The target is uS8, a protein of the small ribosomal subunit. Its binding site combines the face of a helix with neighbouring strands and loops, and the binder is a 125-residue nanobody.

Target sequence: MSLQDPIANFLTSIRNAQKARKKSIFSTYSKIKYEIAKILEKEGYIQNCDLKKKKFFCIKIVLKYFQKQPVIENIKRISKPGLRIYSKKKDIPKIMGGMGIVILSTSKGIMTDKKARKMNLGGEIICSIS

Starting nanobody: QVQLVESGGGSVQAGGSLRLSCAASGKNYIIDLVGWFRQAPGKEREGVAALIIDYGTTYYADSVKGRFTVSLDNAKNTVYLQMNSLKPEDTALYYCAAIARPRSDRHGYNELTYWGQGTQVTVSA

This is the structural model for those sequences.
Amino acid sequence: MSLQDPIANFLTSIRNAQKARKKSIFSTYSKIKYEIAKILEKEGYIQNCDLKKKKFFCIKIVLKYFQKQPVIENIKRISKPGLRIYSKKKDIPKIMGGMGIVILSTSKGIMTDKKARKMNLGGEIICSIS
Amino acid sequence: QVQLVESGGGSVQAGGSLRLSCAASGKNYIIDLVGWFRQAPGKEREGVAALIIDYGTTYYADSVKGRFTVSLDNAKNTVYLQMNSLKPEDTALYYCAAIARPRSDRHGYNELTYWGQGTQVTVSA
């Protein structure tokens, strides 16, 4: 039995939906998915996210396009259940020279690389977006 | 383990009000979302309302918007569903459900869904 990675599945669903030029996607609710979605919204990578009902409560993500191209060019899962990736506060990577973001799980919560550096925190590197 | 206990159900005439309670218990667990579902005889279970505890974000089904309100009492670890202007169509068995994680799982890697046994709401014309 391979390890389950709901975060990887969530990020892949966003990636696939953007390739298919869909307006929105739904993903089953979890705390970490919702926090990732809120960061994507705040950073301008998605139009918005809401709590919605299908068979179960879900996160609805409204995808963002500029001139018919996805705003998210690249979205990658980094730390995985079978291989967790951590970074010290000094070693937090910059994506595209700071034009992208890294999302980290820190002792103070889920946050961007910029916020983690400002707060002098390291943590687990969840994913990158550019 | 998380246990959920619903209460506050009963019979009421159309136009009346009821307040349902969902009391959660469970040592070393944190509840991130509480949802209310209902199931009328012969129908599929449907989501009615939900609350994301940390953010205060709410959801309401279109059929109950403006009539139902979800709220939290942190001191009692209890979520309420205030149901006003009740209609016969609101008659159903009401369940609460919680998405919860062990306290050691700070960010929700290992969340599970827990269900209550339900409380009956009957609205007569």

All structures and binding effects here are predictions rather than measurements, and may be mistaken. Residues are numbered sequentially along each chain, not by an antibody scheme.

Problem: What does G35K, in CDR1, do to the starting design?

Solution: Computed binding goes down sharply. Gly35 only grazes the target's Phe57, and with lysine the nanobody cannot be placed reliably. There may be no room here for a long, charged side chain.

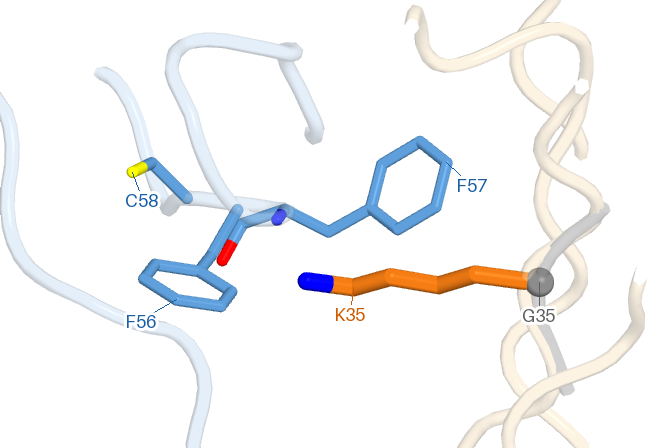
G35K laid onto the earlier pose, with the old residue gray, the new one orange and target Phe56, Phe57 and Cys58 blue. Here and below, any dashes link polar atoms that lie close in one sampled model; the discussion ignores those that don't recur across predictions.

Problem: How does L33T/E111D, which shortens side chains in CDR1 and CDR3, fare?

Solution: This mutant is far inferior by the score. Leu33 lies against target Tyr29 and Leu51, while Glu111 hydrogen-bonds to the backbone of target Lys31. The replacements may fall short of these partners, but the mutant has no dependable pose, and neither mutation can be blamed alone.

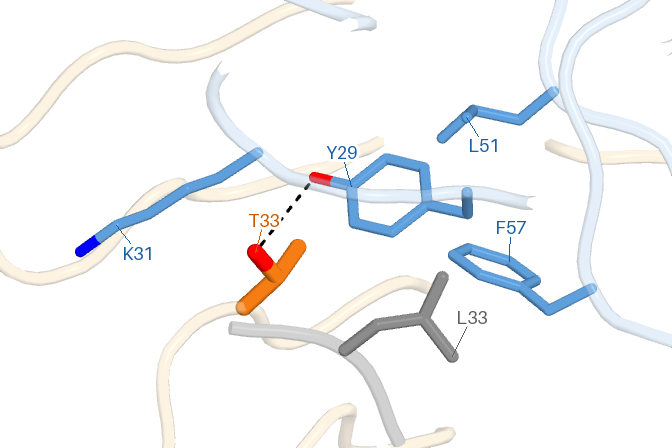
L33T beside target Tyr29, Lys31, Leu51 and Phe57.

Problem: What follows from A50L in CDR2?

Solution: The modelled interaction gets weaker. Ala50 rests its methyl group on target Phe57, whereas leucine leaves the binding arrangement uncertain, perhaps by crowding that ring.

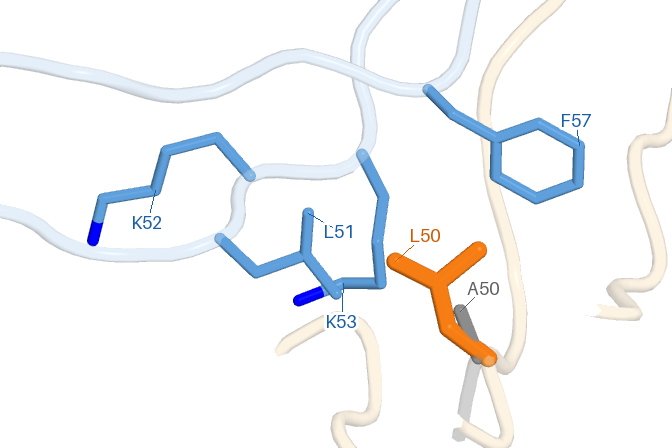
A50L with target Leu51, Lys52, Lys53 and Phe57.

Problem: Does L33Y/R106G, in CDR1 and CDR3, help or hurt?

Solution: Computed binding goes down, and no trustworthy pose emerges. Arg106 only brushes target Lys31 and Ser107, while Leu33 packs against target Tyr29 and Leu51. The bulkier, more polar Tyr33 is therefore the likelier cause, though the pair cannot establish that.

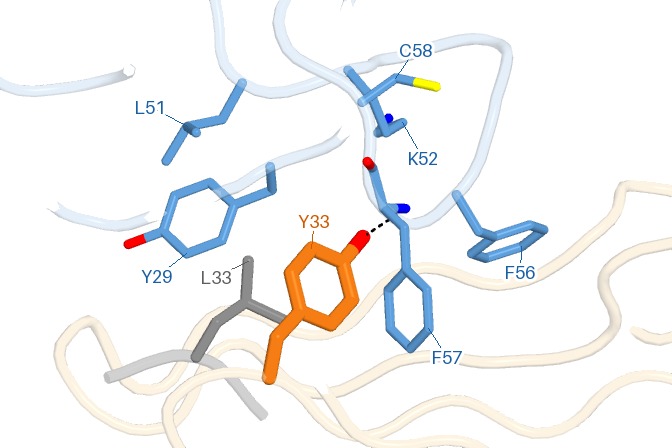
L33Y near target Tyr29, Leu51 and Phe57.

Problem: What about Y55V/R106Y, which removes a tyrosine from CDR2 and adds one to CDR3?

Solution: It is inferior by the score. Tyr55 packs against Tyr34 and Glu35 on the target helix and hydrogen-bonds to the latter. Valine makes no lasting contact, and Tyr106 merely skims target Ser107. Framework Phe37 gains contacts, but binder Thr57 loses its hydrogen bond to target Tyr34, suggesting a looser hold on the helix.

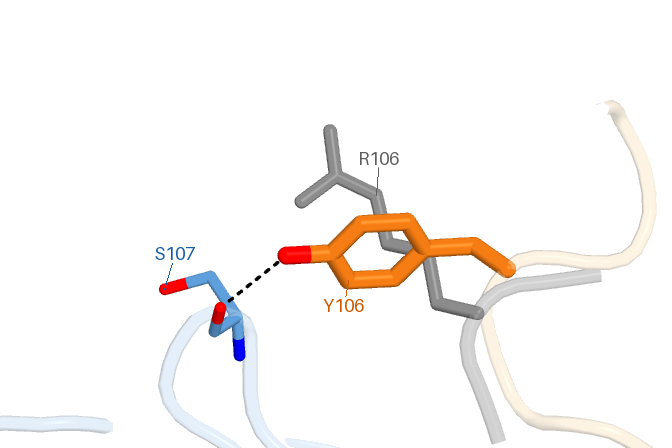
R106Y and target Ser107.

Problem: How does the design respond to Y109N in CDR3?

Solution: The modelled interaction weakens. Tyr109 leans on target Ile7, whereas asparagine hardly reaches that residue or the adjacent Pro6. It may be too short to compensate for the ring it replaces.

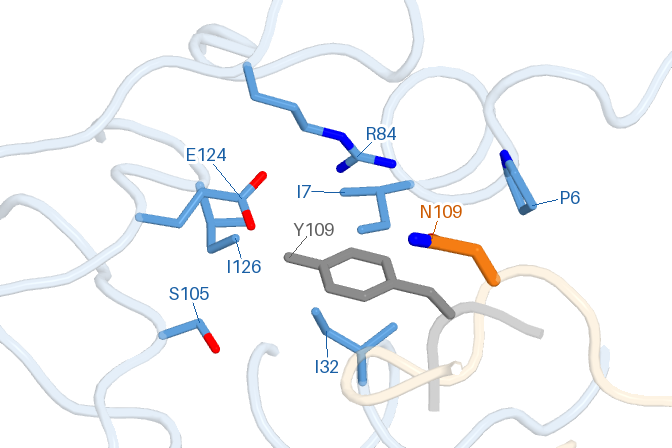
Y109N amid target Pro6, Ile7, Ile32 and Arg84.

Problem: R101K exchanges one positive CDR3 residue for another. Does it matter?

Solution: Computed binding goes up, and this mutant replaces the start as the best design so far. Arg101 presses against target Lys31, putting two positive charges together. Lysine makes no persistent contact, which probably eases the repulsion. Elsewhere, binder Asp32 gains packing and a hydrogen bond with target Tyr29, while binder His107 loses a backbone hydrogen bond to target Ile32.

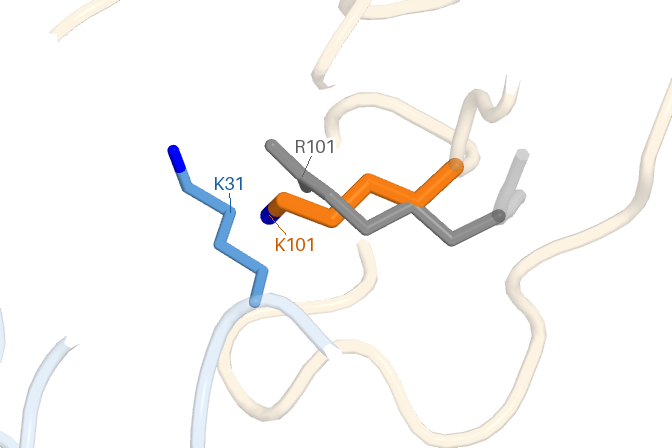
R101K and target Lys31.

Problem: With R101K carried forward, what does I52L do in CDR2?

Solution: The mutant is inferior by the score. Ile52 touches target Tyr29, Tyr34 and Leu51, but leucine keeps only the tyrosines. The nanobody shifts, and its Asp32 and Thr57 lose their hydrogen bonds to those two rings. Since the side chains are isomers, the position of the branch seems to matter.

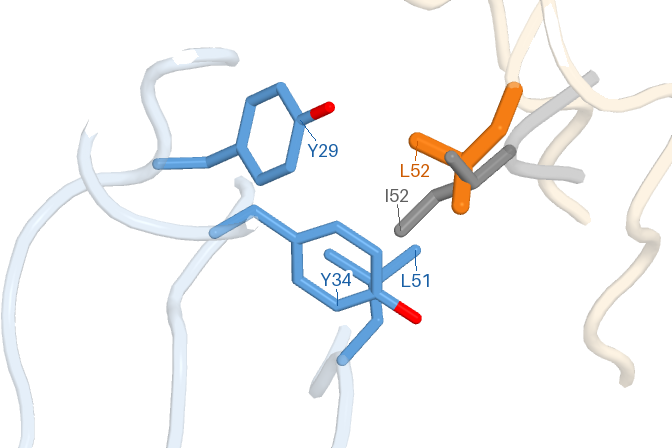
I52L among target Tyr29, Tyr34 and Leu51.

Problem: What happens when Y55H changes the ring at this CDR2 position?

Solution: Computed binding is essentially unchanged, and tyrosine stays. Histidine preserves the packing against target Tyr34 and Glu35, hydrogen-bonds to Glu35 and also reaches target Lys38. Another polar aromatic ring can apparently do the same job.

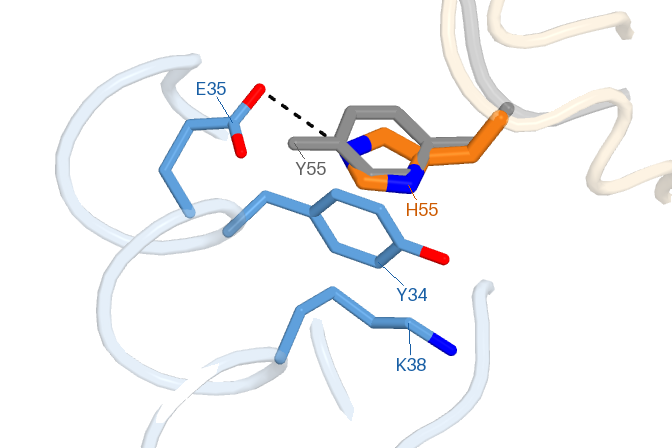
Y55H with target Tyr34, Glu35 and Lys38.

Problem: What comes of Y59W/G108Y, which enlarges residues in CDR2 and CDR3?

Solution: The modelled interaction gets stronger, and both mutations join R101K in the best design so far. Trp59 covers the same target residues as tyrosine did: Leu51, Lys52, Lys53 and Phe57. Gly108 has no stable partner, but Tyr108 lies against target Lys31, Ile32 and Ile110. Either ring could bury more nonpolar surface, and their contributions cannot be separated.

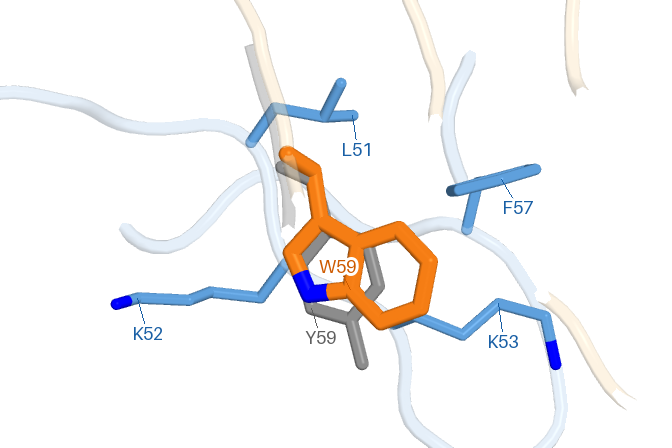
Y59W beside target Leu51, Lys52, Lys53 and Phe57.

Problem: I52R/Y55E puts two charges into CDR2. Which way does the prediction move?

Solution: Computed binding goes down steeply. Arg52 forms a salt bridge with target Glu35, and Glu55 forms one with target Lys38, but each also sits near the like-charged member of that target pair. Position 52 loses its packing against target Leu51, and the nanobody moves. The salt bridges seemingly cannot repay the repulsion and lost packing.

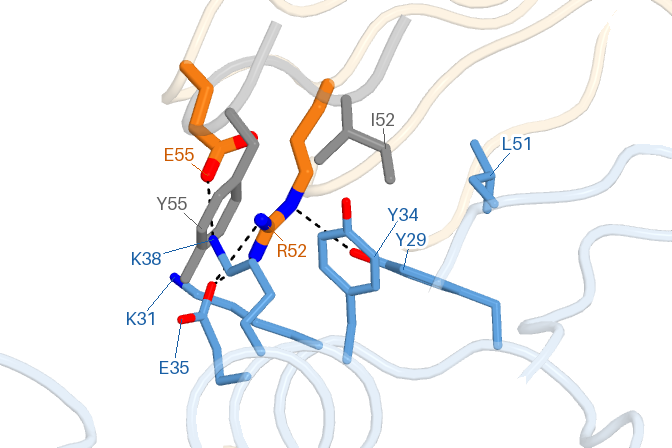
I52R/Y55E with target Tyr29, Tyr34, Glu35, Lys38 and Leu51.

Problem: How does A50V, a smaller step than leucine, fare in CDR2?

Solution: It is far inferior by the score. Alanine's contact with target Phe57 gives way to a complex that cannot be modelled with confidence. Both larger residues do poorly, which suggests a tight space.

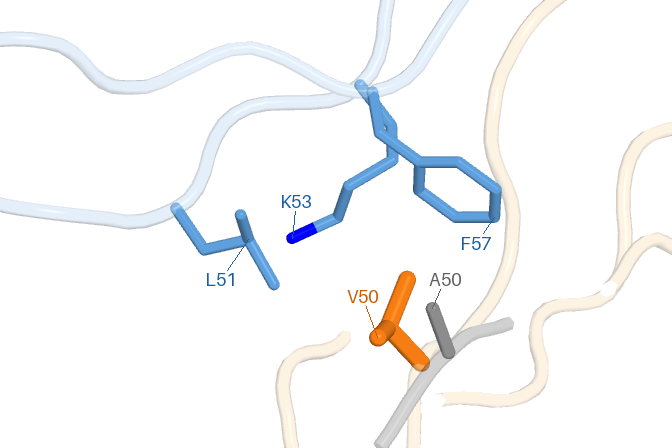
A50V near target Leu51, Lys53 and Phe57.

Problem: What is the effect of D32N/Y55N, placing amides in CDR1 and CDR2?

Solution: The modelled interaction gets much weaker. Asp32 has a hydrogen bond to target Tyr29 and a salt bridge to target Lys31, but neutral Asn32 keeps only packing against the lysine. Asn55 loses the tyrosine's hold on the target helix, and the pose changes. Either loss could explain the drop.

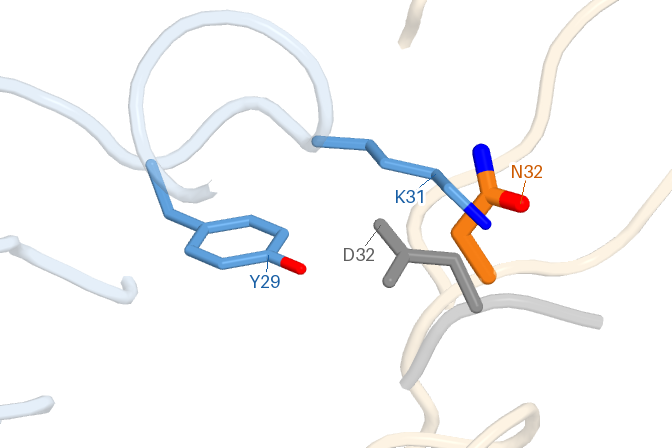
D32N with target Tyr29 and Lys31.

Problem: Where does Y109Q, in CDR3, leave the design?

Solution: The mutant is superior by the score and becomes the best design so far. By this stage Tyr109 contacts target Ile7, Ile32 and Arg84, with a hydrogen bond to the arginine, yet glutamine only grazes Arg84. The contacts do not explain the gain. Asparagine did poorly here, but it is shorter and was tried before the neighbouring Tyr108 was present.

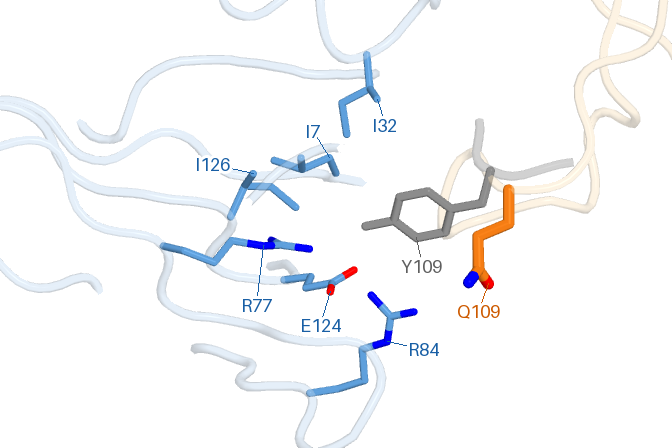
Y109Q amid target Ile7, Ile32, Arg84 and Glu124.

Problem: What does trimming a CDR1 side chain with I30V do?

Solution: Computed binding holds about level, and isoleucine stays. Ile30 has only a glancing contact with target Lys31 and valine has no steady one, so little appears to be at stake.

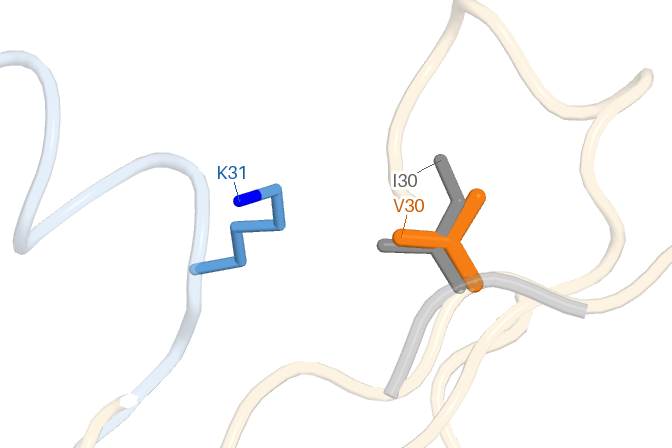
I30V and target Lys31.

The best design overall carries Y59W/R101K/G108Y/Y109Q. It is far superior to the start by the score, and its interface is predicted with confidence.

Final sequence: QVQLVESGGGSVQAGGSLRLSCAASGKNYIIDLVGWFRQAPGKEREGVAALIIDYGTTWYADSVKGRFTVSLDNAKNTVYLQMNSLKPEDTALYYCAAIAKPRSDRHYQNELTYWGQGTQVTVSA

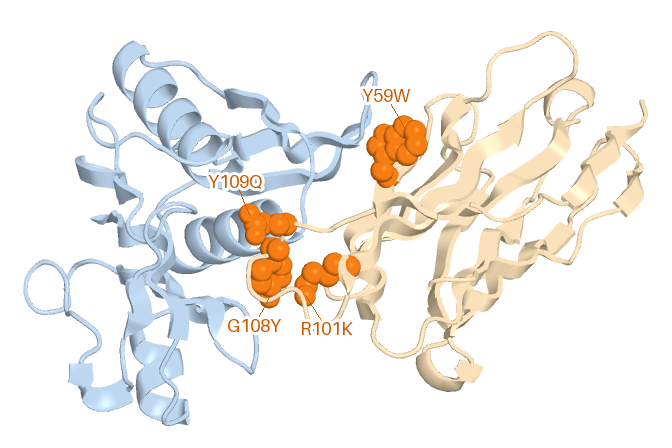
The final complex, with the target pale blue, the binder pale orange and the side chains that differ from the start as orange spheres.

Against this target, the predictions favor closely fitted nonpolar side chains over its Tyr29, Tyr34, Leu51 and Phe57. The binder supplies Leu33, a small Ala50, a beta-branched Ile52 and aromatic rings at 37 and 59. Trp59 is favored as a pair with Tyr108, which covers target Lys31, Ile32 and Ile110.

Around this core, the models favor a hydrogen-bonding ring, tyrosine or histidine, at binder position 55 facing target Glu35. They also retain hydrogen bonds from binder Asp32, Thr57 and Glu111 to target Tyr29, Tyr34 and the Lys31 backbone, respectively. In CDR3, lysine is preferred to arginine at 101, and glutamine to tyrosine at 109 in the final setting.

The predictions argue against lysine at binder position 35, larger residues at 50 and leucine at 52. On the less certain evidence of paired mutations, they also discourage replacing Leu33, neutralizing Asp32, shortening Glu111 and trading the packing at 52 and 55 for charges.